Designing a minibinder against a sigma factor domain protein

The target is an RNA polymerase sigma factor 70 region 4 type 2 domain-containing protein from the Patescibacteria group, and the sequence shown may be just one domain. The site is a mostly helical surface that mixes nonpolar and charged side chains.

Target sequence: MQNTLRDKLLLYRVKSRKDPEAFGKIYDVYASRIYRFLYFKVPSVEEAQDLTSDTFLRLWQYLQEGKPVKNLGALTYQIARNLAIDYYRSRAERTQPPAEESLENLADSRGLRAIESHLEVGAILQALQLLKDEYREAIILRYVDELSPAEIATVLGKSRGNVRVIVHRAVEALRMVLKEKG

Starting binder, 91 residues: MKRFIKKLLKVLKKEIKKKDDPVVQSAEKKLERILRNNPDGSVSGWREVMVILIQLSIALRESGEFSVLQKIARAFPGENGKEELKKILKI

Here is the predicted structure of the unmutated complex.
Amino acid sequence: MQNTLRDKLLLYRVKSRKDPEAFGKIYDVYASRIYRFLYFKVPSVEEAQDLTSDTFLRLWQYLQEGKPVKNLGALTYQIARNLAIDYYRSRAERTQPPAEESLENLADSRGLRAIESHLEVGAILQALQLLKDEYREAIILRYVDELSPAEIATVLGKSRGNVRVIVHRAVEALRMVLKEKG
Amino acid sequence: MKRFIKKLLKVLKKEIKKKDDPVVQSAEKKLERILRNNPDGSVSGWREVMVILIQLSIALRESGEFSVLQKIARAFPGENGKEELKKILKI
């Protein structure tokens, strides 16, 4: 999936005219989704918020460097994912996500209901926390944030074929967990 | 974020040579308003601060106030954020 018309217009304003208000609009489009993605990767709300702001500072820098942008959304997720990896390297600590207090604040996701339409979204989200990071990440990208396999491939640095396999396995793992809880 | 906004305001008020710059004056007013409203670190709270930082970086770089930009970068919370802000400011 290539850039939407909106993204193309915003990219032109940011890259060619260094327009901070256009960048604010890019932030409006992606920031809540980036926060949600990071929330599942780091130990606290504060760290997810900080890495979200870091993501957009890095995105601004990237856009000023003049490099082509094939897909703004995928680039933004790739930056966020890389910062989360660096977060753990710099801490030299492997840590679990915090006890979930605010999953219900992360929204009633219509994409997750497509996996199991007969279950409450909350039950699906609880089961999602039991999956390994690779599978949880794939489900969030595909069904919560509705990225295409091509976009996910860019985010993960994998082939589209590998992404299709990972997503399939992630859904099967989630269904197994949901069957065991149900 | 509240602590960062306080540090940013101190730098803008004490260190800038071109205090009459409309971008700087607008940024100070907006930051003071945000501070009065007891800001948090939420996505929505950071939105306006992010735009202000970008506007300031453009204006301060254009006016040659690179030492101020360095002080702004040092005030930013988190090590990853400091490094990205330094790259944006080219310092």

Every structure here is a prediction, and every verdict on binding is inferred from those models without any measurement.

The binder meets the target mainly through its third and fifth helices. At each step, a script makes one or more substitutions in the parent sequence, meaning the best binder so far.

1. Q: Is phenylalanine in place of Met50 an upgrade? A: No, it is a large predicted downgrade. In the parent sequence, this third-helix methionine rests against the target's Ser53, Phe56 and Leu57, while the variant has no reliable placement. A rigid ring probably fits poorly where a slender, flexible chain can settle.

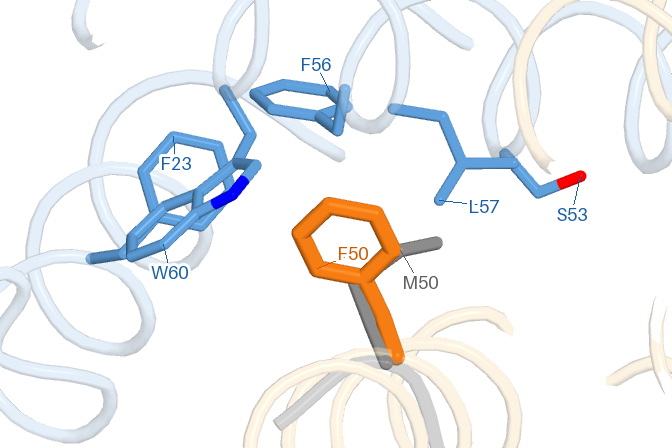
Phenylalanine in place of Met50 near target Ser53, Phe56 and Leu57, with the old side chain gray, the new one orange and target residues blue. Each close-up shows one of several predicted models, with close polar atoms joined by dashes; a bond that most other predictions lack is treated as absent in the text.

2. Q: Would you expect glutamine in place of Arg47, with phenylalanine in place of Leu85, to loosen the binder's hold? A: Yes, the predicted hold loosens greatly. Arg47, in the third helix, forms salt bridges with the target's Glu21 and Asp28 and hydrogen-bonds to its Gly24 backbone. Leu85, in the fifth, has no regular contact. The variant does not dock convincingly. Lost charge pairing is a plausible cause, though the substitutions are not tested separately.

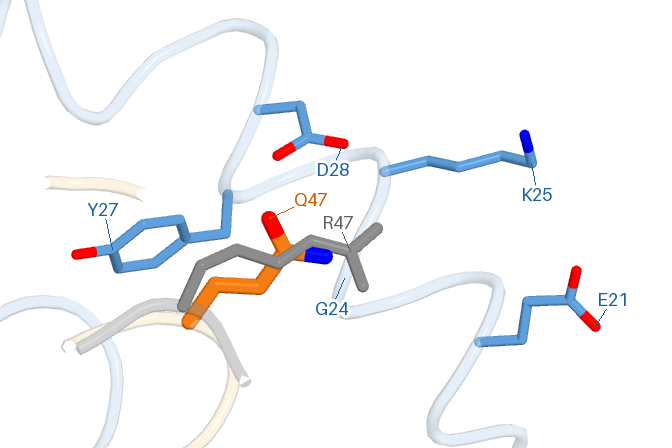
Glutamine in place of Arg47, near target Glu21, Gly24 and Asp28.

3. Q: What is the call on asparagine in place of Arg47, with arginine in place of Glu84: keep, cut or indifferent? A: Cut; predicted binding worsens sharply. Asparagine is short and neutral, so it cannot reproduce Arg47's salt bridges. Fifth-helix Glu84 pairs with the target's Arg58, where a second arginine would bring a like charge. Either change could explain why no dependable complex emerges.

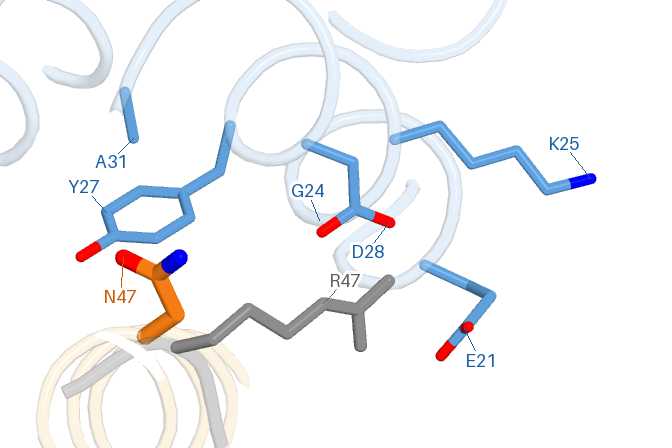
Asparagine in place of Arg47, near target Glu21, Tyr27 and Asp28.

4. Q: Is leucine in place of Val43 an upgrade? A: Yes, it is a predicted upgrade. This third-helix residue keeps its backbone hydrogen bond to the target's Tyr27 and its contact with Tyr35, while trading packing against Tyr27 and Ala31 for Ser32. Leucine's longer reach may suit this patch, even though binder Met50 leaves target Leu57 and binder Lys90 nears the like-charged target Lys18. Leu43 enters the parent sequence.

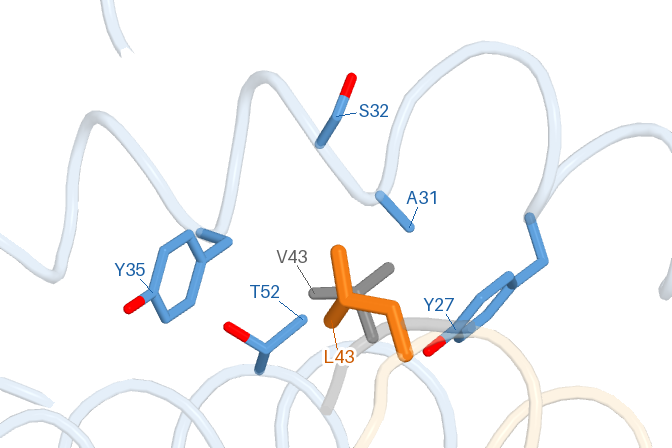
Leucine in place of Val43, near target Tyr27, Ser32 and Tyr35.

5. Q: Should glutamine in place of Arg47, with valine in place of Ile88, loosen the hold? A: Yes, the modelled hold is far looser. Arg47 pairs with the target's Asp28, and fifth-helix Ile88 now lies against the target's Leu57 and Trp60. The variant, which finds no trustworthy position, gives up both a charge and some nonpolar bulk. Suspicion of the Arg47 change grows, though it again has company.

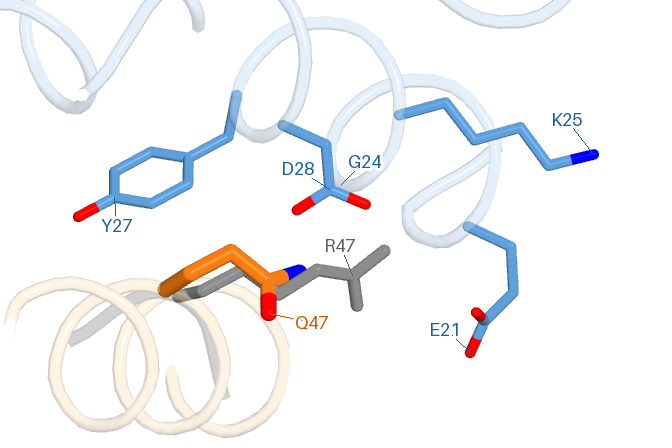
Glutamine in place of Arg47, near target Gly24, Tyr27 and Asp28.

6. Q: Keep, cut or indifferent on glutamine in place of Met50 and lysine in place of Val51? A: Cut; predicted binding falls steeply. In the parent sequence, Met50 touches the target's Tyr27, Ser53 and Phe56, and neighboring Val51 touches its Pro20. How the variant would sit is uncertain. Polar and charged groups probably pay too much for shedding water against this largely nonpolar surface.

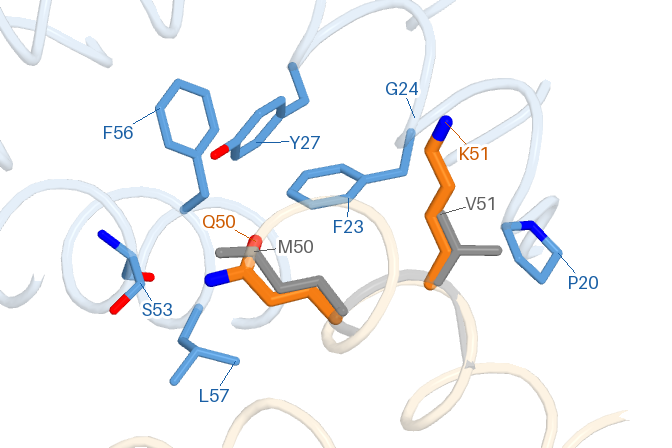
Glutamine in place of Met50 and lysine in place of Val51, near target Pro20, Tyr27 and Phe56.

7. Q: Is it an upgrade to put proline in place of Trp46, isoleucine in place of Val49 and isoleucine in place of Lys87? A: No, the predicted downgrade is large. Trp46 leans on the target's Ser53 and fifth-helix Lys87 on its Gln61, while Val49 has no lasting contact. The variant yields no credible binding arrangement. Proline removes a broad ring and may disturb the third helix, but the blame cannot be assigned.

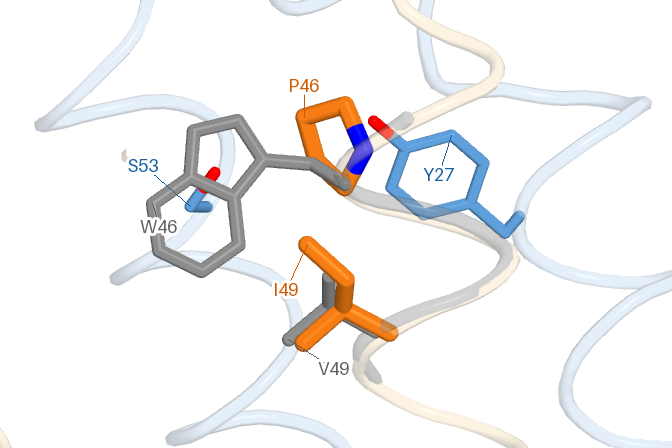
Proline in place of Trp46 and isoleucine in place of Val49, near target Tyr27 and Ser53.

8. Q: Would you expect proline in place of Trp46, lysine in place of Glu84 and isoleucine in place of Lys87 to loosen the hold? A: Yes, it is predicted to loosen greatly. Pro46 only grazes the target's Ser53. Lys84 swaps the salt bridge to target Arg58 for one to Asp54, and Ile87 still meets target Gln61. Binder Leu43, Ile54 and Phe76 each lose some packing, which the new charge pair apparently cannot offset.

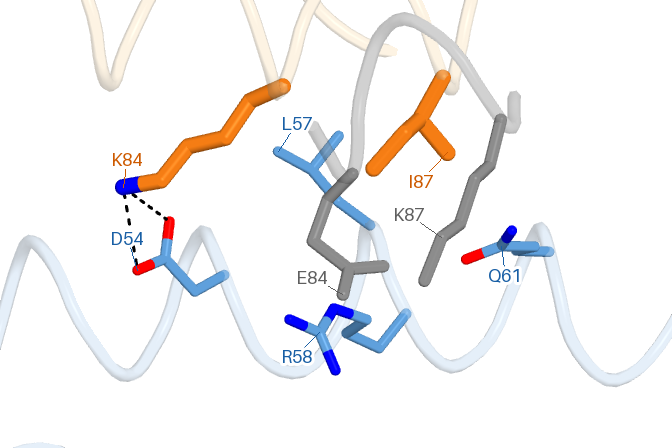
Lysine in place of Glu84 and isoleucine in place of Lys87, near target Asp54, Arg58 and Gln61.

9. Q: What is the call on isoleucine in place of Lys87 and leucine in place of Lys90? A: Keep; predicted binding improves. Neither new fifth-helix residue holds a regular contact, so the touch on target Gln61 goes, as does Lys90's closeness to target Lys18. Binder Lys86 gains a salt bridge to target Asp54, and Met50 regains target Leu57, though some other packing is lost. Relief of charge repulsion may contribute. Both substitutions join the parent sequence.

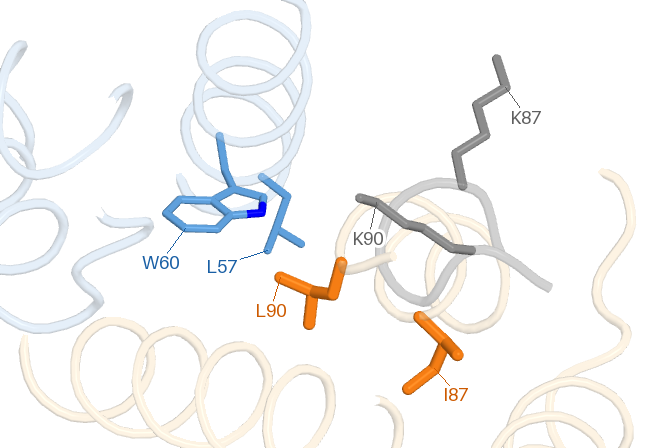
Isoleucine in place of Lys87 and leucine in place of Lys90, with target Leu57 and Trp60.

10. Q: Are methionine in place of Leu43, glutamate in place of Lys86 and isoleucine in place of Leu89 an upgrade? A: No, together they are a large predicted downgrade. Met43 keeps most of leucine's contacts, exchanging target Thr52 for Ala31. In the fifth helix, Glu86 loses the salt bridge to target Asp54, both it and Ile89 leave target Leu57, and the binder shifts. An acid near Asp54 is a plausible liability, though it is not isolated.

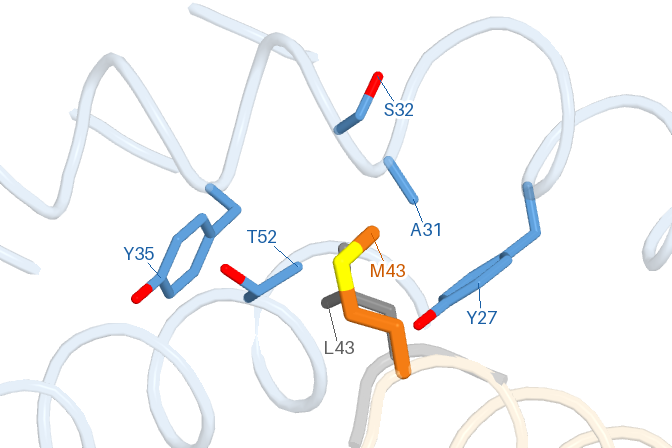
Methionine in place of Leu43, near target Ala31, Ser32, Tyr35 and Thr52.

11. Q: Should leucine in place of Ile54, asparagine in place of Leu89 and glutamine in place of Leu90 loosen the hold? A: Yes, the computed hold is much looser. Third-helix Leu54 preserves isoleucine's contacts with the target's Pro20, Phe23 and Trp60. Gln90 adds a hydrogen bond to target Gln61, but Asn89 leaves target Leu57, the binder moves, and Lys86 loses its salt bridge. The polar replacements may anchor the fifth helix less well.

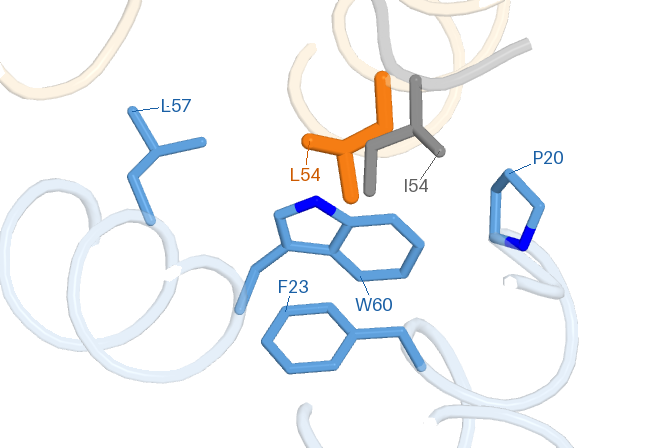
Leucine in place of Ile54, near target Pro20, Phe23 and Trp60.

12. Q: Keep, cut or indifferent on histidine in place of Ser42 and aspartate in place of Arg47? A: Cut; predicted binding is far worse. Ser42, in a loop, only brushes the target's Gln49, whereas Arg47 pairs with its Asp28. The variant cannot be placed with confidence. Aspartate would turn that attraction into repulsion, making it the likelier cause.

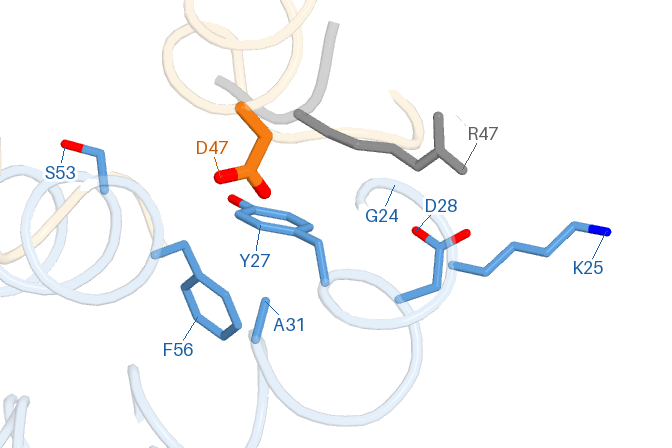
Aspartate in place of Arg47, near target Gly24, Tyr27 and Asp28.

13. Q: Is it an upgrade to put threonine in place of Ile34, valine in place of Ile58 and tyrosine in place of Leu85? A: Yes, the models show an upgrade. Position 34, in the second helix, has no regular contact before or after. Third-helix Val58 still skims target Lys18 but leaves Pro20, and Tyr85 drops a faint contact with target Arg58. Binder Leu90 gains target Trp60, while Arg47 loses its hydrogen bond to the target's Gly24 backbone. The contacts do not clearly explain the gain. All three substitutions carry forward.

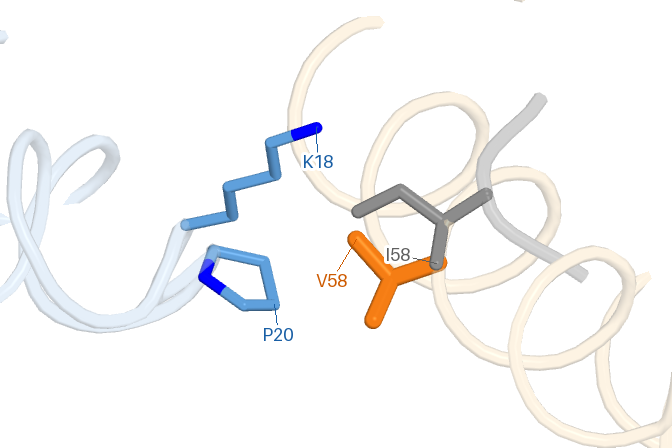
Valine in place of Ile58, near target Lys18 and Pro20.

14. Q: Would you expect proline in place of Trp46, lysine in place of Arg61 and leucine in place of Ile88 to loosen the hold? A: Yes, the predicted hold loosens. Binder positions 61 and 88 have no consistent contact in either version. Tryptophan's packing on target Ser53 gives way to proline's light touches on Tyr27 and Ser53. Every variant with Pro46 has fared worse, suggesting that the ring or an undisturbed helix matters.

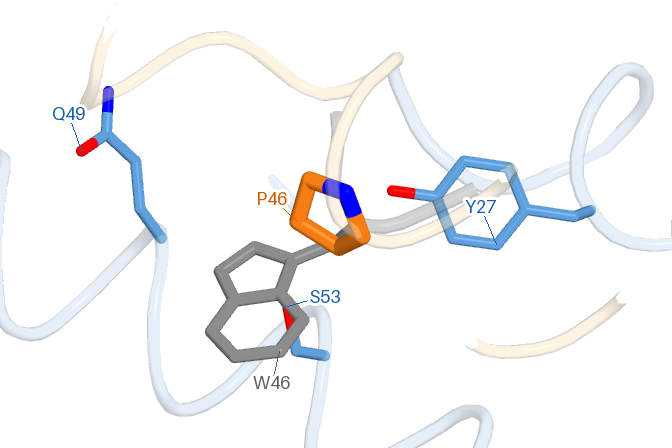
Proline in place of Trp46, near target Tyr27, Gln49 and Ser53.

15. Q: What is the call on lysine in place of Arg33, proline in place of Ser42 and histidine in place of Gln55? A: Indifferent; predicted binding is about flat. Second-helix position 33 remains without a regular contact. Pro42 sits more firmly on target Gln49, while third-helix His55 keeps target Pro20 but loses glutamine's hydrogen bond to Glu21. Binder Trp46 gains target Tyr27 and Phe56 as Leu43 trades several contacts for target Gln49. Gains and losses seem to cancel, and the parent sequence stays.

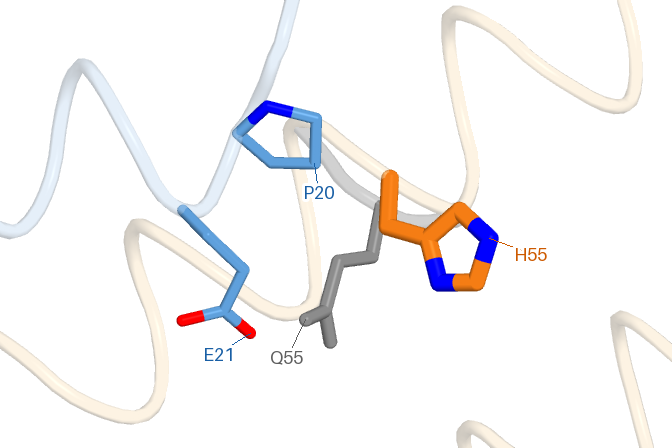
Histidine in place of Gln55, near target Pro20 and Glu21.

The best design comes from step 13. It has a confidently modelled interface and is predicted to bind far better than the start, with Thr34, Leu43, Val58, Tyr85, Ile87 and Leu90 as its substitutions.

Final binder: MKRFIKKLLKVLKKEIKKKDDPVVQSAEKKLERTLRNNPDGSLSGWREVMVILIQLSVALRESGEFSVLQKIARAFPGENGKEEYKIILLI

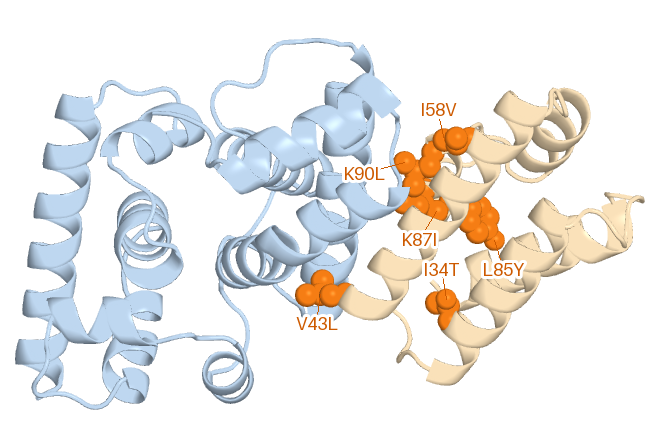
The final complex, with the target pale blue, the binder pale orange and side chains that differ from the start as orange spheres.

The predictions favor a largely nonpolar third helix with one well-placed positive charge, Arg47, opposite the target's Asp28. Binder Leu43 suits the target's Ser32, Tyr35 and Thr52, Trp46 covers Ser53, and flexible Met50 fits against Tyr27 and Phe56. Binder Val51 and Ile54 supply aliphatic packing around the target's Pro20, Phe23 and Trp60, with Gln55 hydrogen-bonding to Glu21. In the fifth helix, leucines at 89 and 90 cover the target's Leu57 and Trp60.

The models disfavor phenylalanine at binder position 50. On the less direct evidence of combined substitutions, they also argue against proline at 46, neutral or acidic residues at 47, polar residues at 50, 51, 89 and 90, and an acid at 86.